# Nanobody substitutions against a PilZ domain-containing protein

The site on this PilZ domain-containing protein from Litorivivens posed a mixed chemical problem: its strands and loops interspersed acidic and basic side chains with glycines and aliphatic residues, and burying a charge without a partner is costly. All structures and outcomes were computed rather than measured, with each effect obtained by comparing predicted interfaces.

Target sequence: MVDSPDGAQRRRHFRLPYPTSDQPVLEAGDVQHRVIEIAEGGIRVILKPSTQLQLDEEISGVIQFRGEHAENVSGHVLRIDIQHVVVQLDKGISQQRVMQEQAYLRKKYPNFLRNPRT

Starting nanobody (VHH) sequence: QVQLQESGGGTVQPGGSLKLSCSAAPEISSSLILMGWFRQAPGQEREFVAGIFLVIGRTYYADSVKGRFTISRDNAMNAVYLQMNSVKAEDTAVYYCAATTDEWVQPPADYFDYWGQGTQVTVSS

Predicted complex (target, then binder):
Amino acid sequence: MVDSPDGAQRRRHFRLPYPTSDQPVLEAGDVQHRVIEIAEGGIRVILKPSTQLQLDEEISGVIQFRGEHAENVSGHVLRIDIQHVVVQLDKGISQQRVMQEQAYLRKKYPNFLRNPRT
Amino acid sequence: QVQLQESGGGTVQPGGSLKLSCSAAPEISSSLILMGWFRQAPGQEREFVAGIFLVIGRTYYADSVKGRFTISRDNAMNAVYLQMNSVKAEDTAVYYCAATTDEWVQPPADYFDYWGQGTQVTVSS
Repeated sequence: MVDSPDGAQRRRHFRLPYPTSDQPVLEAGDVQHRVIEIAEGGIRVILKPSTQLQLDEEISGVIQFRGEHAENVSGHVLRIDIQHVVVQLDKGISQQRVMQEQAYLRKKYPNFLRNPRT
Repeated sequence: QVQLQESGGGTVQPGGSLKLSCSAAPEISSSLILMGWFRQAPGQEREFVAGIFLVIGRTYYADSVKGRFTISRDNAMNAVYLQMNSVKAEDTAVYYCAATTDEWVQPPADYFDYWGQGTQVTVSS
């Protein structure tokens, strides 16, 4: 039973994970971050031991997808875990790009999105 | 069992002030990412008013309330407040507290997991 009334509510965001072998890169200044999950409103990136990121830090840059497809993004650090950083995007990834990435991953990795391995 | 509970609604004169409160049940509070307020006047769509990311404190406001309303959170991060100043007749509505555990939420209007029952705010002379 959904505990929300009708009205201004949108659908829960679709999240697209990436297999280790095919992760896009966020280029933010001189720093590159491997992107392990995308949505229209956010990304999850790998936390490297040498990377100093702070909560609420502004991040902007370009995510390089396969085949010269790139998107400009900007946002802020929402959460820092032991292995990951979650960035909430103010200027996000287009819905079209997320769907194209899903189609690509389904074709190249037919079992990953159905049954992803850790 | 009630997951979000609003309080503080009532009648206020134009130009006056009112403070709304919303508390999250202990069962959900540690998982919440964003809390906020929506409002709905009769015959209107529910609209976003204000939101706050609980851990980082970043705030968002609808254009219609910027400079007049302030959202804040308590130190325990299980409650939020909406300070309504310089209220106008157009602020009359039922105000709903909303909260989400979705890390991908993009204020202002987005998906929320939990909603309160609503509290009436009436601006009248």

Each round introduced binder substitutions into the running best, and only improvements were carried forward.

## Round 1: Q106M+P108R

Both substitutions lay in CDR3, whose original contacts were unknown because the starting binder could not be placed reliably. Predicted binding improved, and both were kept. Met106 packed against target Glu40 and Gly41, while Arg108 formed a salt bridge with Glu40. Either could have helped anchor the loop.

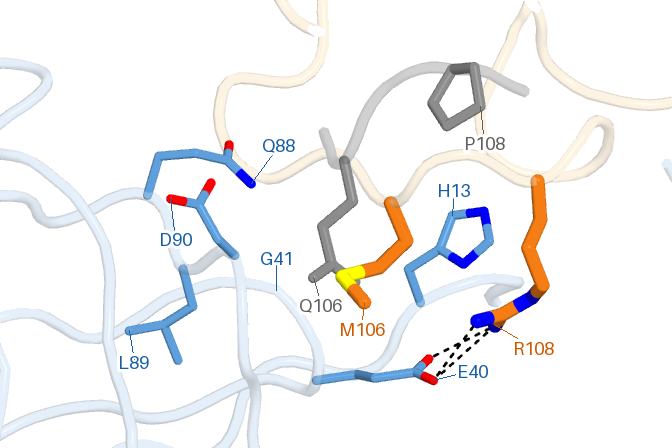
Q106M+P108R near target Glu40 and Gly41, with old side chains gray, new ones orange and target residues blue. Dashes in these pictures mark polar contacts in a single prediction; the text goes by what most predictions agree on, which may be fewer bonds.

## Round 2: D102P+F112W

In CDR3, Asp102 had grazed target His13 and Arg15, and Phe112 had grazed target Arg12. The computed verdict on this pair was strongly unfavorable. No reliable binding mode remained, perhaps because proline constrained the loop or tryptophan crowded it.

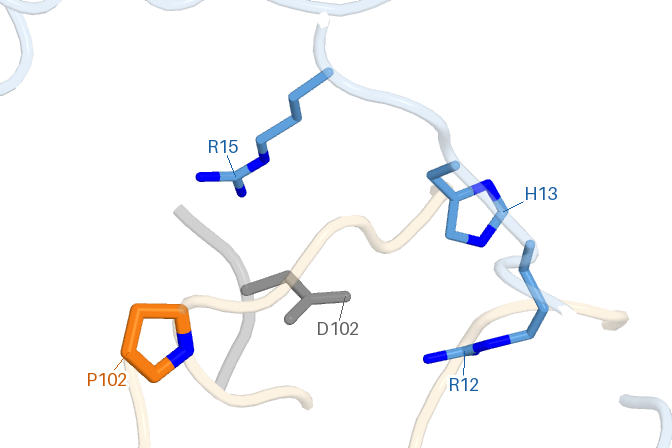
D102P overlaid on the earlier pose, with target Arg12, His13 and Arg15.

## Round 3: D102N+D110N

Two CDR3 carboxylates became amides: the lightly engaged Asp102, and Asp110, which had made backbone hydrogen bonds to target Arg12 and His13. Our model estimated little change in binding, and neither was retained. Asn102 packed against target His13, Asn110 kept the Arg12 bond, and binder Trp104 gained a backbone bond to target Gln88. Gains and losses may have balanced.

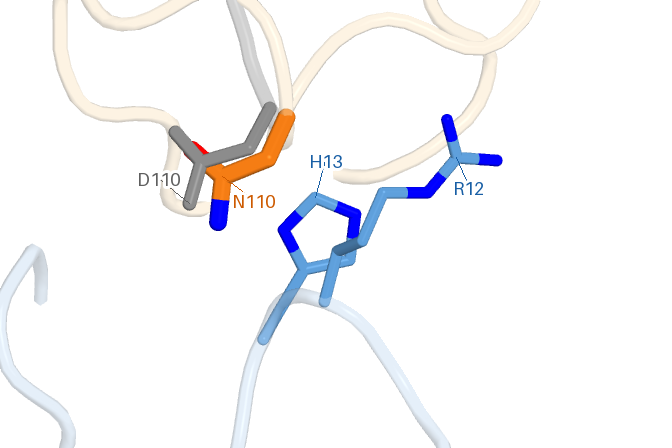
D110N beside target Arg12 and His13.

## Round 4: R108S+F112W

In CDR3, Arg108 had paired with target Glu40, while Phe112 had brushed target Arg12. Carrying these substitutions, the binder formed a far weaker predicted interaction than the running best. Its placement became uncertain. Loss of the salt bridge was plausible as a cause, but so was F112W, shared with round 2.

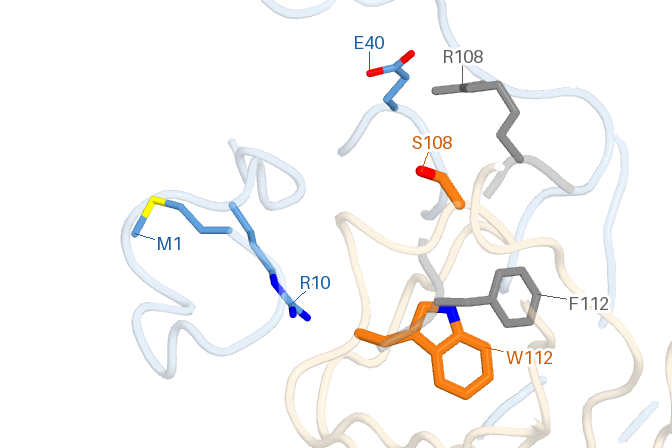
R108S+F112W with target Met1, Arg10 and Glu40.

## Round 5: I56N+W104Y+D110M

Ile56 in CDR2 had rested on target Leu55 and Asp56. In CDR3, Trp104 had covered a target patch including Ala39, Gly42, Ile43 and Val86, and Asp110 had bonded to target Arg12 and His13. Modelled binding worsened. Asn56 and Tyr104 hydrogen-bonded to target Asp56 and Glu37, respectively, and binder Asp102 paired with target Arg15, but Met110 scarcely reached Arg12. The new polar contacts apparently did not repay the lost packing and backbone bonds.

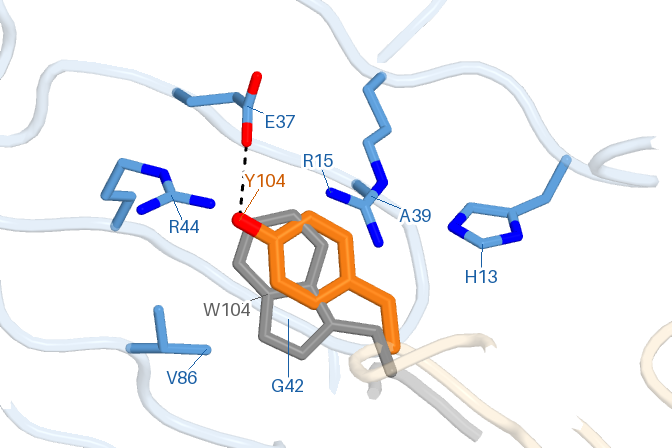
W104Y among target Arg15, Glu37, Ala39 and Val86.

## Round 6: W104F

Besides covering that patch, Trp104 had hydrogen-bonded to the backbone of target Val87. The takeaway was improved predicted binding, and W104F was kept. Phe104 gave up that bond and contact with target Glu37 and Arg44 but retained the nonpolar patch, while binder Asp102 gained a salt bridge to target Arg15. A smaller, wholly nonpolar ring may have suited this surface better.

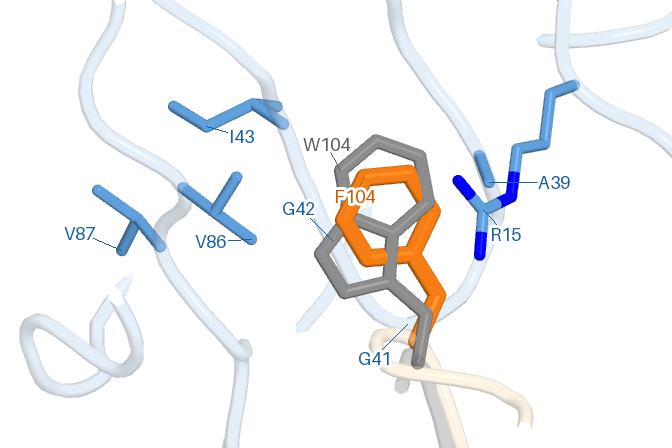
W104F against target Ala39, Gly42, Ile43 and Val86.

## Round 7: I33V+V55K

Ile33 in CDR1 had lightly touched target Leu78, and Val55 in CDR2 had lacked a consistent partner. The computed call was favorable, and both were carried forward. Val33 still only brushed Leu78 and Lys55 found no lasting contact, so the contacts did not explain the gain.

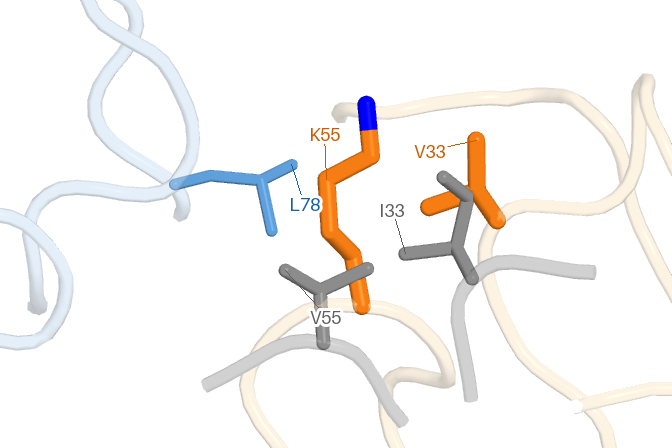
I33V+V55K with target Leu78.

## Round 8: S30F+V105L+A109P

Ser30 in CDR1 and Ala109 in CDR3 had made no persistent contact, whereas Val105 in CDR3 had formed a backbone hydrogen bond to target Gln88. Our model estimated greatly diminished binding. Leu105 preserved the bond, and binder Glu103 even gained salt bridges to target Arg15 and Arg44, leaving the decline unexplained.

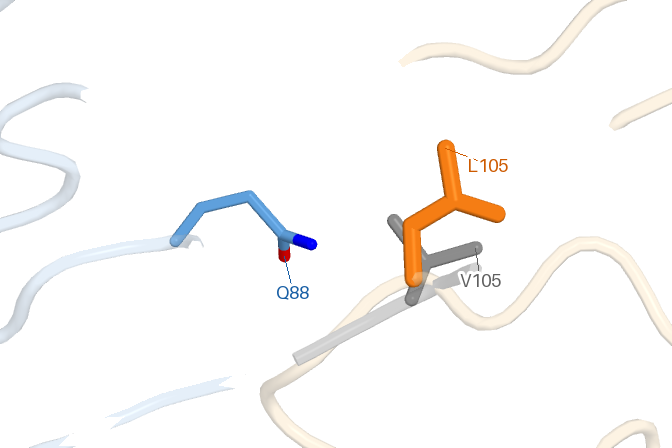
V105L beside target Gln88.

## Round 9: F53I+Y111L

Phe53 in CDR2 had lain against target His76, Leu78 and Gln88. Tyr111 in CDR3 had contacted target His13 and hydrogen-bonded to Glu40. The modelled interaction was far weaker than that of the running best. The binder shifted, with Ile53 retaining only His76 and Leu111 touching target Arg11 and His13 without the Glu40 bond. Aliphatic side chains probably lacked the reach of one or both rings.

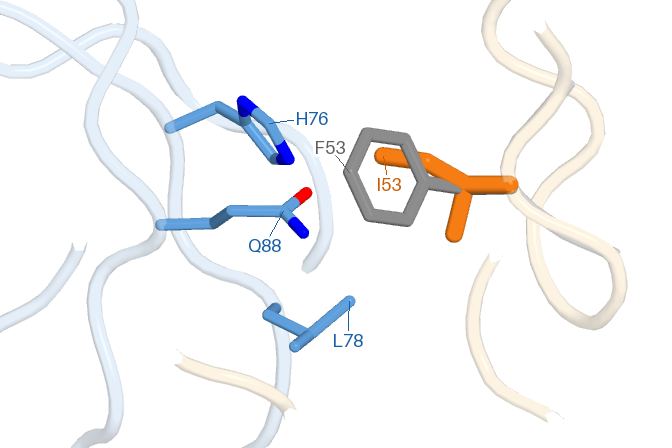
F53I with target His76, Leu78 and Gln88.

## Round 10: V105S+M106F

In CDR3, Val105 had bonded to target Gln88, and Met106 had covered target Glu40 and Gly41. Predicted binding worsened sharply. Those contacts survived, but binder Phe53 and Tyr60 lost interactions with target His76, and binder Arg58 lost its salt bridge to target Glu58. The CDR3 changes may thus have unsettled CDR2.

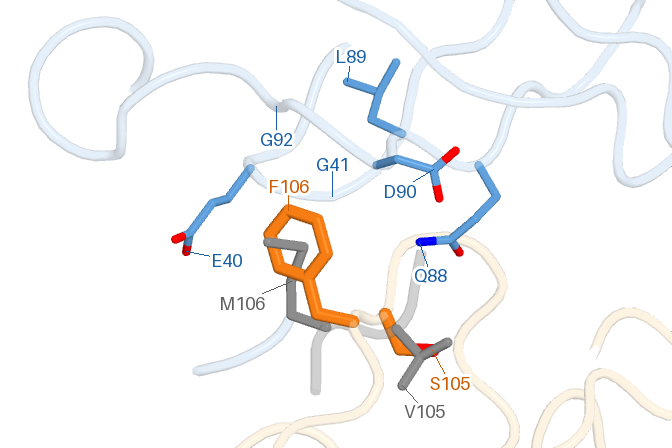
V105S+M106F near target Glu40, Gly41 and Gln88.

## Round 11: F53P+D110G

Binder Phe53 had covered the target strand around His76, and binder Asp110 had hydrogen-bonded to target His13. The upshot was a large deterioration in computed binding. No dependable pose emerged, possibly because both side-chain contacts were removed while backbone flexibility changed in CDR2 and CDR3.

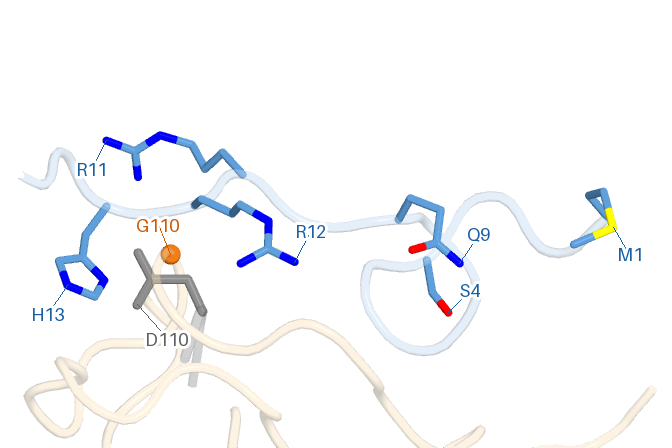
D110G near target Arg11, Arg12 and His13.

## Round 12: R108N

This substitution neutralized the CDR3 arginine that had paired with target Glu40. Its predicted effect was unfavorable. Asn108 found no stable partner, although binder Asp102 gained contacts with target His13. As a single change, it suggested that the salt bridge contributed.

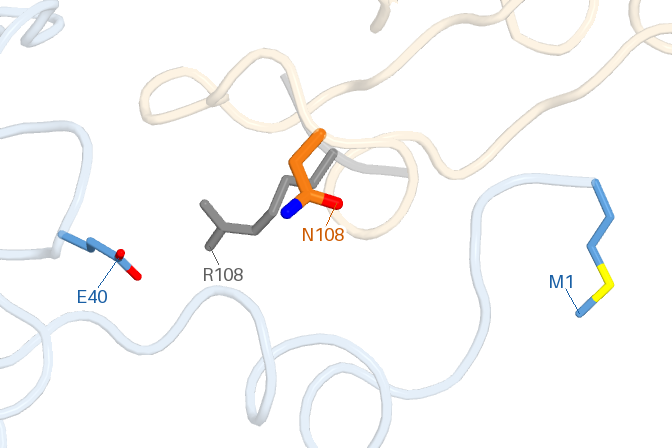
R108N with target Met1 and Glu40.

## Round 13: D110Y

Asp110 in CDR3 had both packed against and hydrogen-bonded to target His13. Our model estimated that tyrosine diminished binding. Tyr110 only skimmed target Ala8 and Arg11 through His13, and binder Phe104 lost contact with target Gly41. The short polar side chain probably fitted this loop better than a bulky ring.

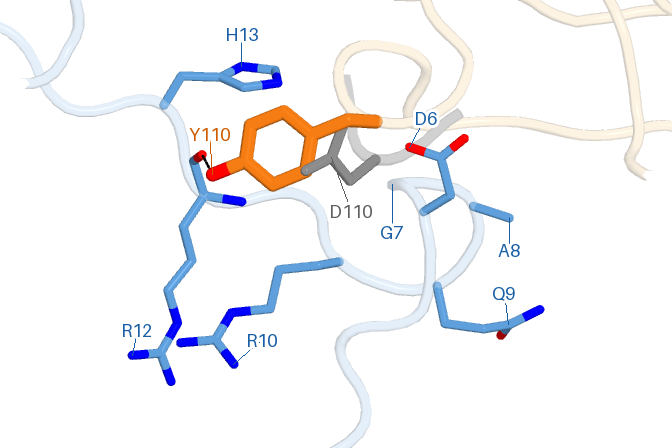
D110Y near target Ala8, Arg12 and His13.

## Round 14: D110W+Y111R

Both CDR3 residues had engaged target His13, with Tyr111 also bonding to target Glu40. With this pair, the predicted interaction fell far below that of the running best. Trp110 had no regular partner, Arg111 turned to target Ala8, Gln9 and Arg12, and binder Arg108 lost its salt bridge. The new contacts apparently could not replace those with His13 and Glu40.

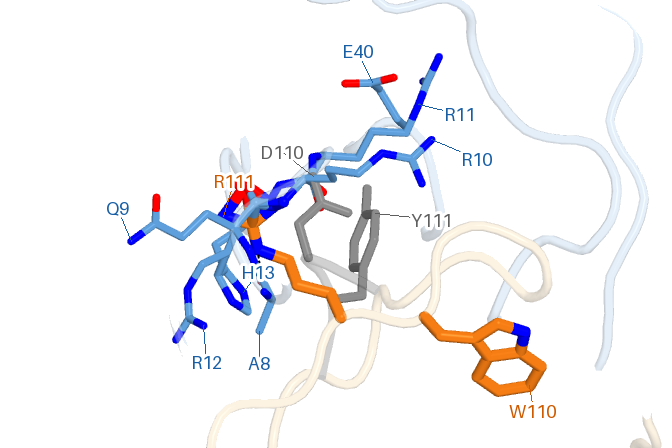
D110W+Y111R with target Ala8, Arg12, His13 and Glu40.

## Round 15: D102Y+F104Q+Y111H

In CDR3, Asp102 had paired with target Arg15, Phe104 had occupied the nonpolar patch, and Tyr111 had linked target His13 and Glu40. Modelled binding worsened greatly, and the binder could no longer be positioned reliably. A polar amide on the patch was a plausible cause, inseparable from the other changes.

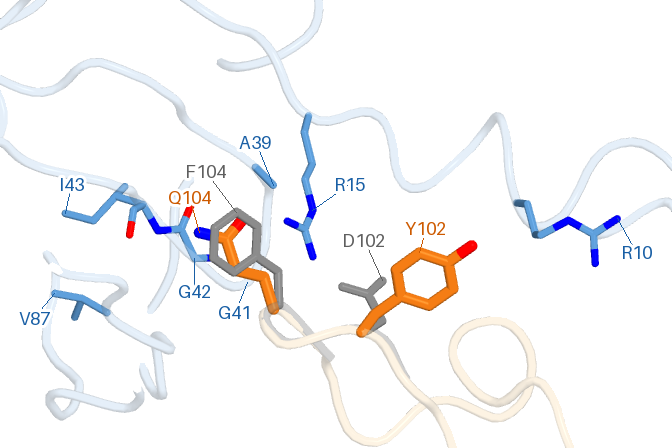
D102Y+F104Q overlaid on the earlier pose, with target Arg15, Ala39 and Ile43.

## Round 16: V105L+P107L+A109P

Of these CDR3 residues, only Val105 had consistently engaged the target, through its backbone bond to Gln88. The result was improved predicted binding, and all three were kept. Leu105 added packing against Gln88, while Leu107 and Pro109 made no lasting contact. Because round 8 shared V105L+A109P, either S30F had been harmful there or P107L helped here, perhaps by reshaping the loop.

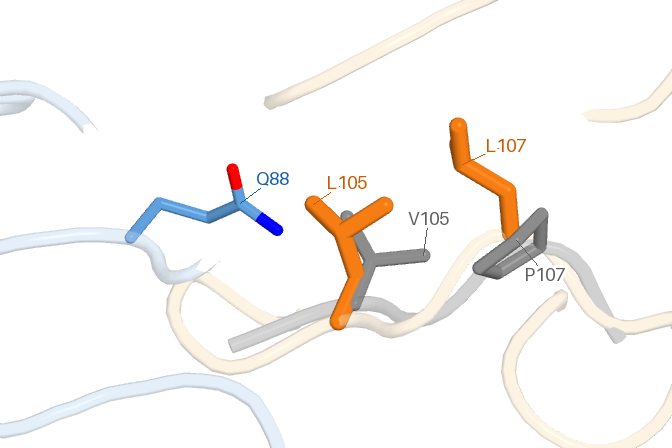
V105L+P107L with target Gln88.

## Round 17: R58S+F104V+L105F

Arg58 in CDR2 had formed salt bridges with target Asp56 and Glu58. In CDR3, Phe104 had covered the nonpolar patch and Leu105 had engaged target Gln88. The computed call was strongly unfavorable. No credible binding mode remained, which could have reflected lost charge pairing, reduced packing by Val104 or crowding by Phe105.

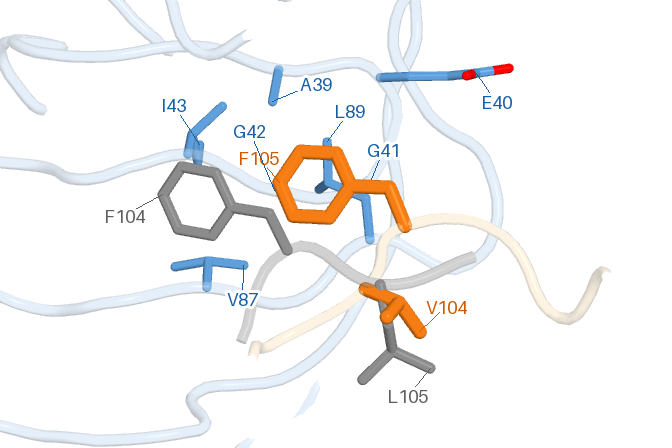
F104V+L105F overlaid on the earlier pose, with target Ala39, Gly42 and Ile43.

## Q106M+P108R+W104F+I33V+V55K+V105L+P107L+A109P

The overall best design came from round 16. It had a confidently modelled interface and was predicted to bind far better than the start.

Final sequence: QVQLQESGGGTVQPGGSLKLSCSAAPEISSSLVLMGWFRQAPGQEREFVAGIFLKIGRTYYADSVKGRFTISRDNAMNAVYLQMNSVKAEDTAVYYCAATTDEFLMLRPDYFDYWGQGTQVTVSS

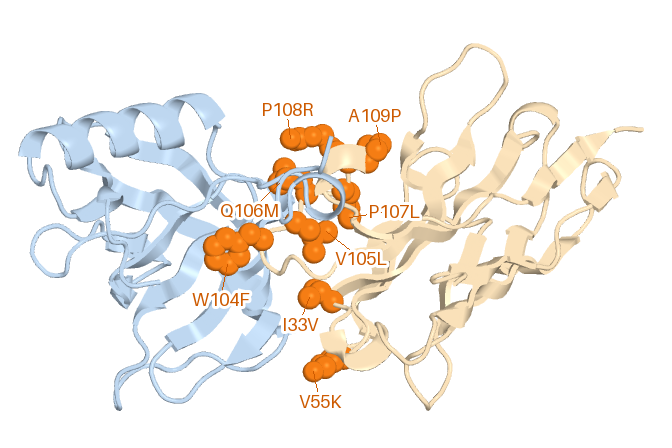
The final complex, with the target pale blue, the binder pale orange and side chains differing from the start as orange spheres.

## What the predictions favored

In CDR3, the predictions favored a nonpolar aromatic ring at binder position 104, with phenylalanine preferred to tryptophan over target Ala39, Gly42, Ile43 and Val86. Beside it, binder Leu105 bonded to and packed against target Gln88, and flexible Met106 covered target Glu40 and Gly41. A short polar residue at binder position 110 and tyrosine at 111 suited target His13.

In CDR2, aromatic Phe53 lay over target His76 and Leu78, aliphatic Ile56 met target Leu55, and Tyr60 hydrogen-bonded to target His76 and Asp90. Complementary charges completed the interface: binder Arg58 paired with target Asp56 and Glu58, and binder Asp102, Glu103 and Arg108 paired with target Arg15, Arg79 and Glu40, respectively.

Single substitutions argued against neutralizing binder Arg108 or placing a bulky ring at 110. Combined substitutions argued, less specifically, against removing the rings at binder positions 53, 104 and 111, or introducing tryptophan at 112.